Design review: an antibody Fv against a HicA-family toxin

A phenylalanine on a strand, the last of three in a row, is the most distinctive residue of this site on the target, an addiction module toxin of the HicA family.

Target sequence: MPKPIKLQIVIRVLQEKGFFFVSQKGSHAKFKKDGKPTRVVIVKMSKKEIPFGTFRSILFLSGLKEGDFIGKK

Starting Fv: VH: QVQLQESGPGLVKPSETLSLTCTVSGGSMSFAYNSWVRQPPGKGLEWIGYIFFGGFTKYNPSLKSRLTISVDMSKSQFSLTLSSATAADTAVYYCARQEFKGERLVIAYWGQGTLVTVSS VL: DIVMTQSPLSLPVTPGEPASISCRSSQSLVSKEGNSDLAWYLQKPGQSPQLLIYLGKKRASGVPDRFSGSGSGTDFTLKISRVEAEDVGVYYCMQHKSFPYTFGQGTRLEIK

Structure prediction before any mutation:
Amino acid sequence: MPKPIKLQIVIRVLQEKGFFFVSQKGSHAKFKKDGKPTRVVIVKMSKKEIPFGTFRSILFLSGLKEGDFIGKK
Amino acid sequence: QVQLQESGPGLVKPSETLSLTCTVSGGSMSFAYNSWVRQPPGKGLEWIGYIFFGGFTKYNPSLKSRLTISVDMSKSQFSLTLSSATAADTAVYYCARQEFKGERLVIAYWGQGTLVTVSS
Amino acid sequence: DIVMTQSPLSLPVTPGEPASISCRSSQSLVSKEGNSDLAWYLQKPGQSPQLLIYLGKKRASGVPDRFSGSGSGTDFTLKISRVEAEDVGVYYCMQHKSFPYTFGQGTRLEIK
């Protein structure tokens, strides 16, 4: 499913899954989730939608699955 | 520096909706946990809930069924509504801003507080 | 909910003397990294609360070094090495480990 995903959805789902916004530098926001391992995800905030390639990086870094984001509003 | 100011009616009738607004100045509402805390007169503090950019909310379970926190980014404001008010909702209401300090989310900034009385 | 219990509830002190306030949680506040998910706030008369200590022992910006936090697990202490008149108010501990965040009932510090 190579559609872009809305930035708002990505940010909301990350937090629903236990990530907290910790800081922002320029257009990049850092989200962190404590655990084993501790996970850090950087989200570029410059556009309302996130390209599929960037979304795949978010999935990898967060440890979440695409299904965690599908169907979210 | 970030400043928070509560506004809204000081008197609410029982069974009606308690409604407050917090205006944020001196900083952005983006990427902050915009929060509410209350303090019944002469008593301790109770965390109500927060809202984050993108619409993520967390509510105190004791209030969740009556509680809505919302944000208006264009006005730099966030709001609290608490339906079906009772005398137990009489309190000083603080808006607040939770931020990461070190490795934890803490309440870093507080508004001045506004008393809301629920009375006939 | 995690219950936070403070003692004493009222603490009269003489200026220049130390003060100690206890906070106990119904559950451990220690993270896997060894931090304490506990903060201390001071509410001066007629004012809103202000952050004093976070992560159990770290002083917030601008807080004098006469304030210190210690403890771990379920038992925490706020100490004031030398009380000053400006320290009057109600002290609250707060846990931020689990939703909902909860506060102790407060300790009123007063000058004798």

That residue is target Phe21. Numbering runs sequentially along each chain and follows no antibody scheme. Every structure and binding effect here is computed, not measured. Each variant is built on the best design so far, called the reference, and compared with it.

Variant 1. Heavy-chain Gly102Glu: probably a better binder, by prediction. The starting Fv has no reliable placement on the target, while this variant has one. The new glutamate in CDR-H3 makes no lasting target contact, so its contacts do not explain the gain. The edit is carried forward.

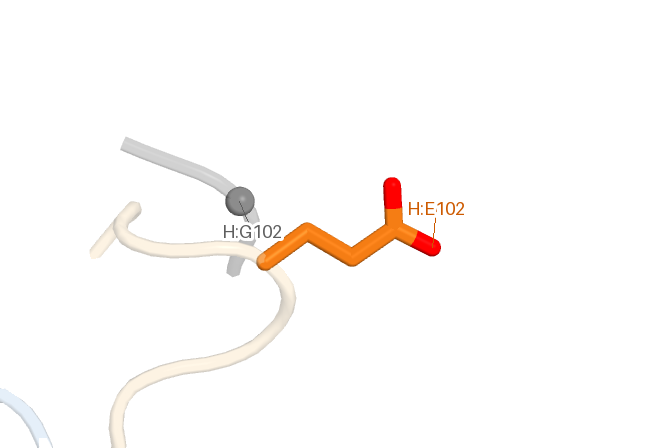
Heavy-chain Gly102Glu, with the old side chain gray and the new one orange; target residues, blue in close-ups, are too distant to be drawn here. Each close-up shows one of several predicted models, with close polar atoms joined by dashes; the text counts only contacts that most of the models share.

Variant 2. Checked in silico, heavy-chain Gly54Asp looks like a large downgrade. In the reference, this CDR-H2 glycine hydrogen-bonds through its backbone to target Arg12; with aspartate, the Fv cannot be placed with confidence. Although an acid might seem suited to a nearby arginine, the loop may need glycine's small size or backbone freedom. Glycine stays.

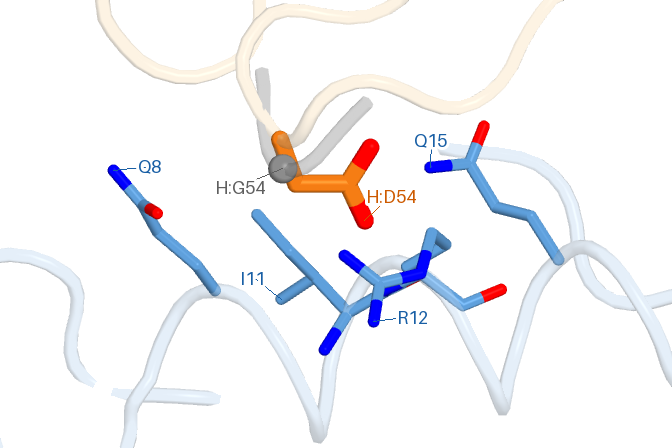
Heavy-chain Gly54Asp, overlaid on the reference pose, with target Gln8, Ile11, Arg12 and Gln15.

Variant 3. As a result of heavy-chain Phe53Asn, much predicted affinity is lost. The CDR-H2 phenylalanine rests against target Leu7, Gln8, Ile11 and Met45, and the variant has no dependable pose. A small polar amide is probably a poor cover for this mostly hydrophobic patch. The edit is dropped.

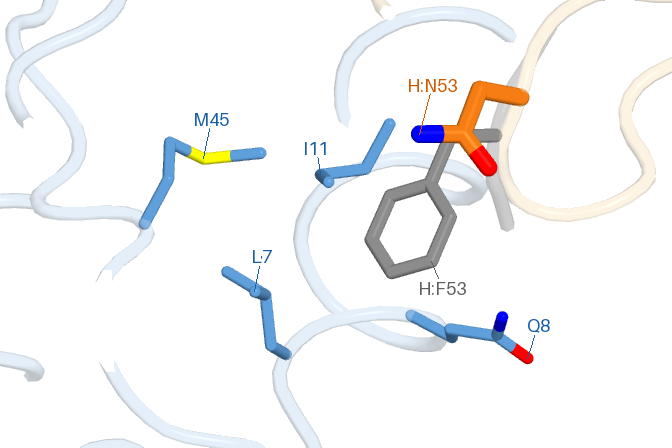
Heavy-chain Phe53Asn beside target Leu7, Gln8, Ile11 and Met45.

Variant 4. Heavy-chain Phe56Gly: probably a far worse binder, as modelled. The CDR-H2 ring lies along Gln15 and Glu16 of the target helix, and without it no convincing complex emerges. Glycine removes that packing surface and may also loosen the loop. The reference stands.

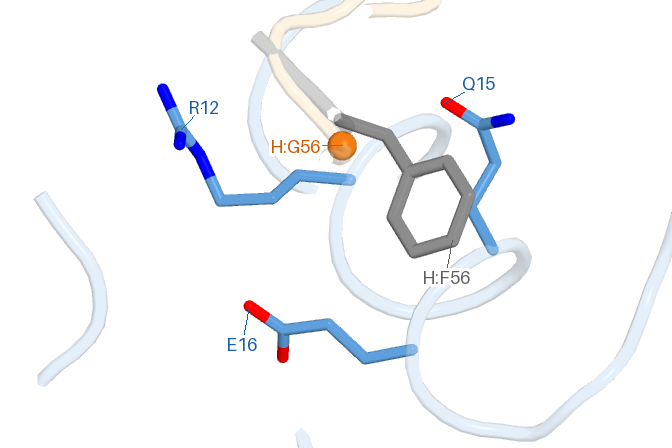
Heavy-chain Phe56Gly with target Arg12, Gln15 and Glu16.

Variant 5. In silico, heavy-chain Phe52Ser looks like a severe downgrade. This CDR-H2 phenylalanine touches both the target helix, at Ile11 and Gln15, and the strands, at Phe21 and Phe31. Serine is presumably too small and polar to span them, and the binding geometry becomes uncertain. Phenylalanine is retained.

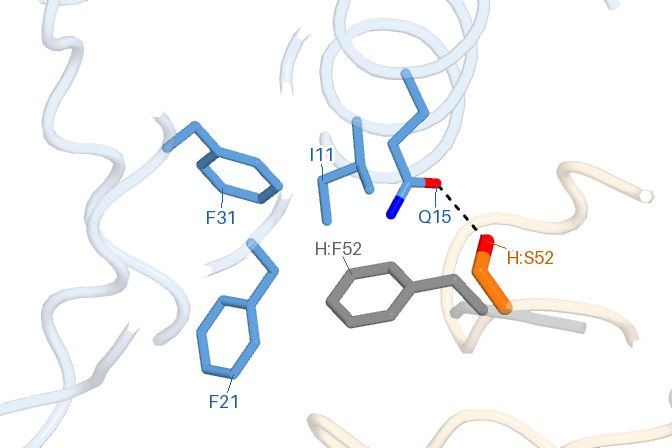
Heavy-chain Phe52Ser among target Ile11, Gln15, Phe21 and Phe31.

Variant 6. With heavy-chain Phe31Met, predicted affinity is neither clearly gained nor lost. The CDR-H1 phenylalanine contacts target Phe21, Gln24, Ser27, Ala29 and Met45. Methionine keeps only Phe21 and Met45, and heavy-chain Tyr33 also stops packing against target Phe21. Hydrophobic contact with those two target residues may be most of what heavy-chain position 31 needs to supply. The edit is not adopted.

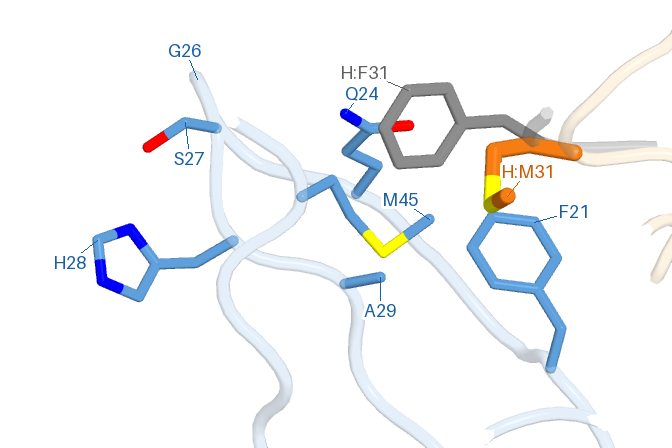
Heavy-chain Phe31Met near target Phe21, Gln24, Ser27, Ala29 and Met45.

Variant 7. Heavy-chain Tyr33Leu + Phe56Leu + Phe100Tyr: expected to be a much worse binder. In the reference, heavy-chain Tyr33 packs against target Gln15 and Phe21, hydrogen-bonding to the former and to the backbone of the latter. Heavy-chain Phe56 lies on target Gln15 and Glu16, and heavy-chain Phe100 covers target Phe20, Phe21 and Val22. The variant has no trustworthy placement. Losing two rings and a hydrogen-bonding group could be responsible, as could adding a hydroxyl over a hydrophobic strand. None of the edits is kept.

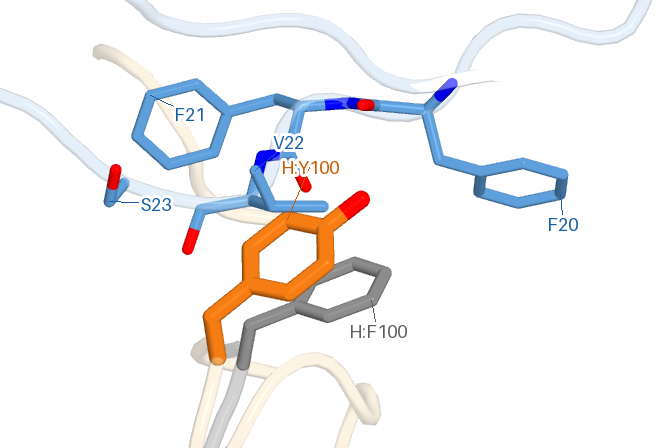
Heavy-chain Phe100Tyr, superposed on the reference pose, with target Phe20, Phe21, Val22 and Ser23.

Variant 8. Checked computationally, heavy-chain Phe31Leu + Phe100Ile looks like an upgrade. The leucine keeps target Phe21, Gln24, Ala29 and Met45 but gives up Ser27; the isoleucine keeps target Phe21 and Val22 but gives up Phe20. Elsewhere, heavy-chain Glu103 gains contact with target Val22, while heavy-chain Tyr33 loses its hydrogen bond to target Gln15. Smaller branched side chains may seat more easily around target Phe21, though neither edit can be credited alone. Both enter the reference.

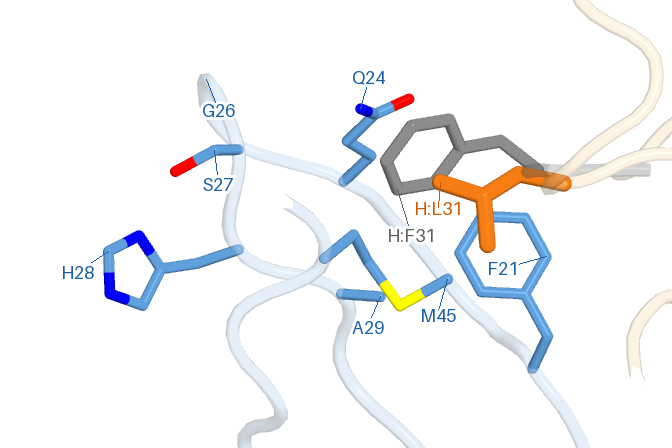
Heavy-chain Phe31Leu with target Phe21, Gln24, Ser27, Ala29 and Met45.

Variant 9. As a result of heavy-chain Tyr33Phe + Phe53Tyr, computed affinity falls sharply. Beforehand, heavy-chain Tyr33 touches target Phe21, and heavy-chain Phe53 sits on target Leu7, Gln8, Ile11 and Met45; afterwards the pose is unresolved. Both rings survive, so the likely cause is the hydroxyl removed from one, the hydroxyl pushed into a hydrophobic patch by the other, or both. The pair is discarded.

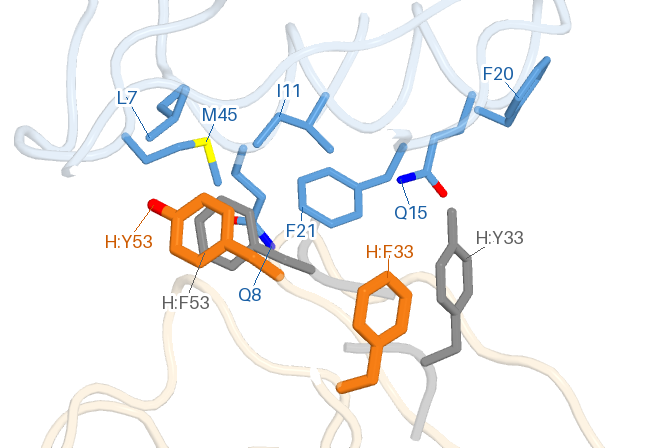
Heavy-chain Tyr33Phe + Phe53Tyr with target Leu7, Ile11, Gln15, Phe21 and Met45.

Variant 10. Heavy-chain Ser30Arg + light-chain Lys32Ser + light-chain Lys97Arg: probably a better binder, according to the calculation. Both arginines replace residues with no persistent target contact. The heavy-chain one hydrogen-bonds to the backbone of target Met45, and the light-chain one forms a salt bridge with target Asp34. Where light-chain Lys32 touches only target Asp34, serine also meets target Gly35 and hydrogen-bonds to its backbone. Heavy-chain Tyr33 regains its bond to target Gln15 and adds packing there and on target Phe20. The new polar contacts plausibly help, in unknown shares, and all three edits are carried forward.

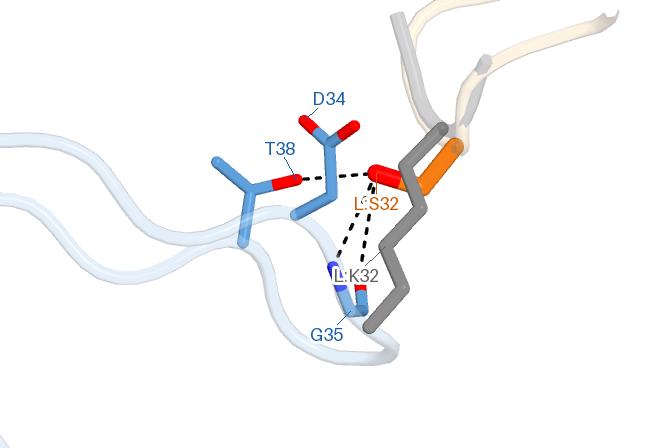
Light-chain Lys32Ser, with the earlier binder laid onto the new pose, beside target Asp34, Gly35 and Thr38.

Variant 11. Checked in silico, heavy-chain Tyr33Phe + Tyr50Arg + Phe52Ser looks like a major downgrade. Heavy-chain Tyr33 loses the hydroxyl available for its bonds to target Gln15 and the Phe21 backbone. Heavy-chain Tyr50, which only grazes target Phe20, becomes charged, and heavy-chain Phe52 loses the ring spanning helix and strands. No reliable pose remains. Phe52Ser is damaging alone in variant 5 and could suffice here, so little can be inferred about the other two. The reference is unchanged.

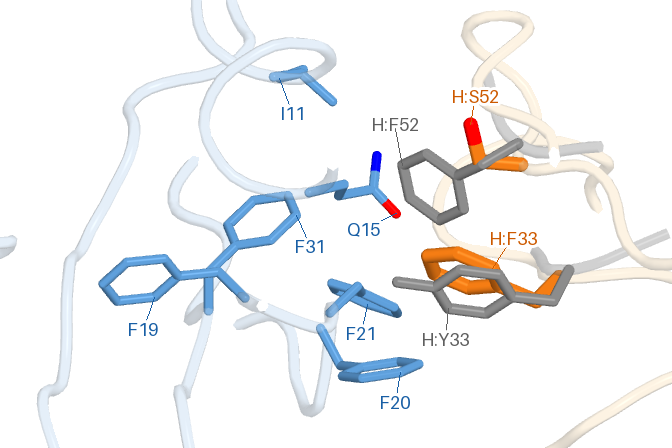
Heavy-chain Tyr33Phe + Phe52Ser, overlaid on the reference pose, with target Ile11, Gln15, Phe20, Phe21 and Phe31.

Variant 12. As a result of heavy-chain Leu105Pro, predicted affinity is gained. Leucine and proline both contact target Phe20. Heavy-chain Tyr33 loses packing on target Gln15 and Phe20, and light-chain Phe99 also leaves target Phe20, so the contacts do not account for the improvement. Proline may stiffen CDR-H3 in a useful shape. It joins the reference.

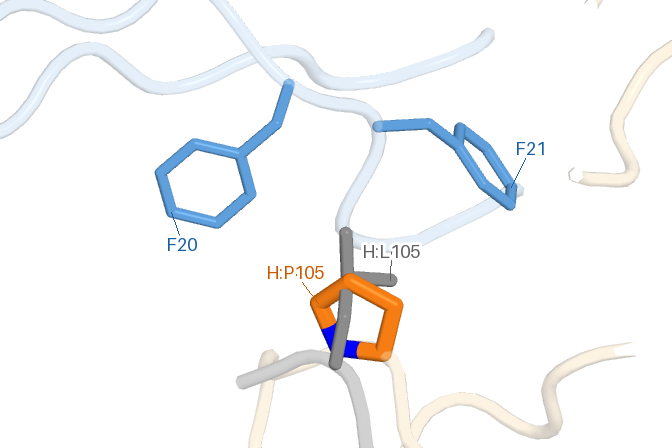
Heavy-chain Leu105Pro next to target Phe20 and Phe21.

Variant 13. Heavy-chain Leu31Asn + Ile100Tyr + Glu103Tyr: predicted to be a far worse binder. The asparagine retains target Phe21 but loses Gln24, Ala29 and Met45, and heavy-chain Tyr100 retains target Val22 but loses Phe21. Heavy-chain Glu103 touches target Val22 and forms salt bridges with target Lys30 and Lys32, whereas its replacement holds no stable contact. Lost hydrophobic packing and lost charge pairing may both contribute. All three edits are set aside.

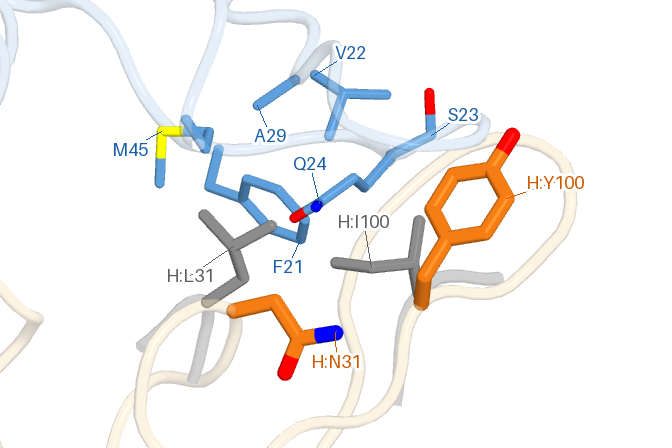
Heavy-chain Leu31Asn + Ile100Tyr with target Phe21, Val22, Gln24, Ala29 and Met45.

Variant 14. In the model, heavy-chain Phe52Tyr + Gly55Trp + Pro105Phe looks like a steep downgrade. The first edit adds a hydroxyl among target Ile11, Gln15, Phe21 and Phe31. The second puts a bulky ring where glycine just brushes target Arg12, and the third removes the proline against target Phe20. The Fv no longer docks convincingly, perhaps through crowding or altered loop shape, and the causes cannot be separated. The reference stands.

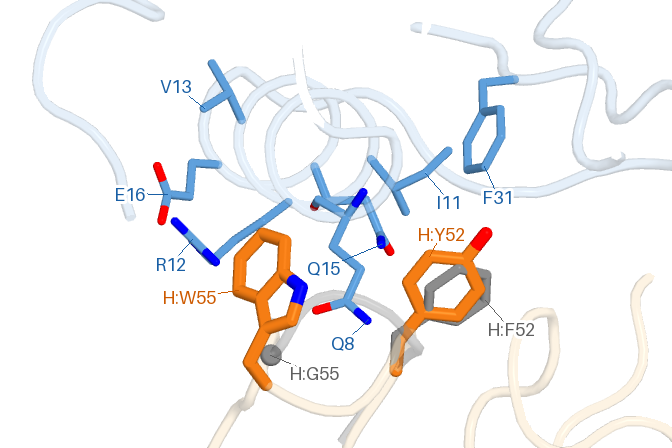
Heavy-chain Phe52Tyr + Gly55Trp, superposed on the reference pose, with target Gln8, Ile11, Arg12, Gln15 and Phe31.

Variant 15. With heavy-chain Asn34Trp + Gly55Val + Phe56Tyr, computed affinity rises. Valine turns glycine's glancing touch on target Arg12 into packing against Gln8 and Arg12. Tyrosine keeps target Gln15 and Glu16 and adds Arg12, while heavy-chain position 34 has no consistent target contact before or after. Heavy-chain Tyr33 recovers packing on target Gln15, but heavy-chain Leu31 leaves target Ala29 and heavy-chain Gly54 loses its backbone bond to target Arg12. Broader coverage of the helix may outweigh those losses. The edits are kept as a group.

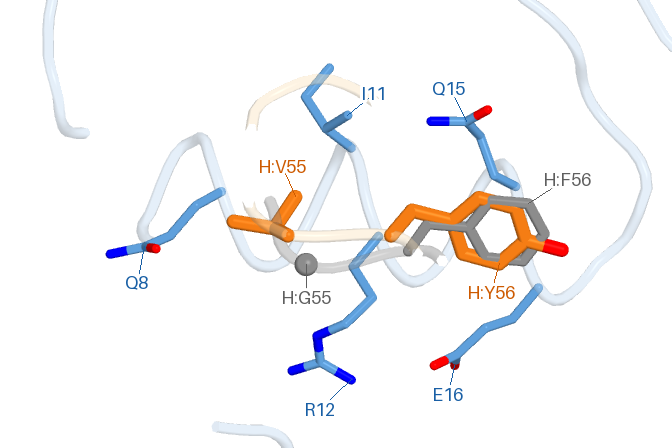
Heavy-chain Gly55Val + Phe56Tyr with target Gln8, Ile11, Arg12, Gln15 and Glu16.

Variant 16. Heavy-chain Tyr56Lys: probably a much worse binder, as computed. Lysine still touches target Gln15 and Glu16, but loses Arg12 and forms no salt bridge with Glu16. A flat ring seems to suit this helix surface better than a flexible cation, which target Arg12 may also repel. Tyrosine stays.

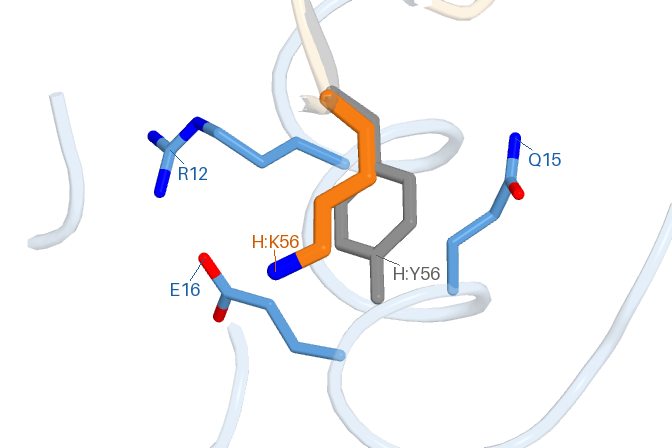
Heavy-chain Tyr56Lys beside target Arg12, Gln15 and Glu16.

The best design overall is variant 15, predicted to bind far better than the start and with a confidently modelled interface. It carries heavy-chain Ser30Arg + Phe31Leu + Asn34Trp + Gly55Val + Phe56Tyr + Phe100Ile + Gly102Glu + Leu105Pro and light-chain Lys32Ser + Lys97Arg.

Final Fv: VH: QVQLQESGPGLVKPSETLSLTCTVSGGSMRLAYWSWVRQPPGKGLEWIGYIFFGVYTKYNPSLKSRLTISVDMSKSQFSLTLSSATAADTAVYYCARQEIKEERPVIAYWGQGTLVTVSS VL: DIVMTQSPLSLPVTPGEPASISCRSSQSLVSSEGNSDLAWYLQKPGQSPQLLIYLGKKRASGVPDRFSGSGSGTDFTLKISRVEAEDVGVYYCMQHRSFPYTFGQGTRLEIK

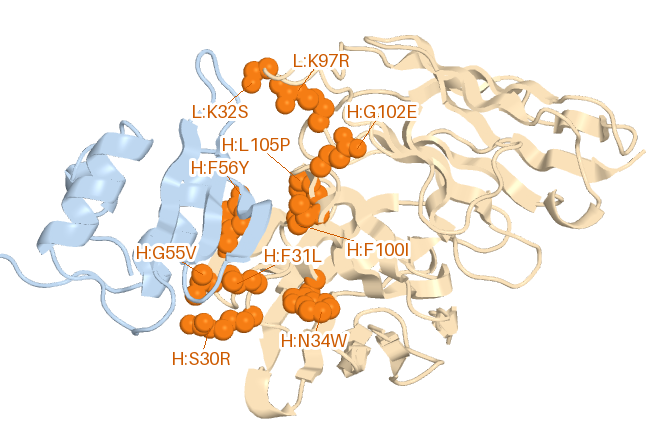
The whole final complex, with the target pale blue, the binder pale orange and side chains that differ from the start as orange spheres.

The predictions favor a binder that covers target Phe21 and the neighboring helix with aromatic and hydrophobic side chains. Single edits support phenylalanine at heavy-chain 52 and 53, an aromatic ring at 56, glycine at 54, proline at 105 and, for unclear reasons, glutamate at 102. Grouped edits suggest tyrosine at heavy-chain 33, hydrogen-bonding to target Gln15 and the Phe21 backbone, and branched aliphatic residues at heavy-chain 31, 55 and 100.

Around that core, the favored design pairs charges: heavy-chain Glu103 with target Lys30 and Lys32, light-chain Glu33 with target Lys32, and heavy-chain Arg104 and light-chain Arg97 with target Asp34. Heavy-chain Arg30 hydrogen-bonds to target Met45, and light-chain Ser32 to target Gly35 and Thr38. The predictions argue against replacing the CDR-H2 rings with small or charged residues, and against aspartate at heavy-chain 54. Tyrosine at heavy-chain 52, 53 or 100 also warrants caution, although each appears only alongside other edits.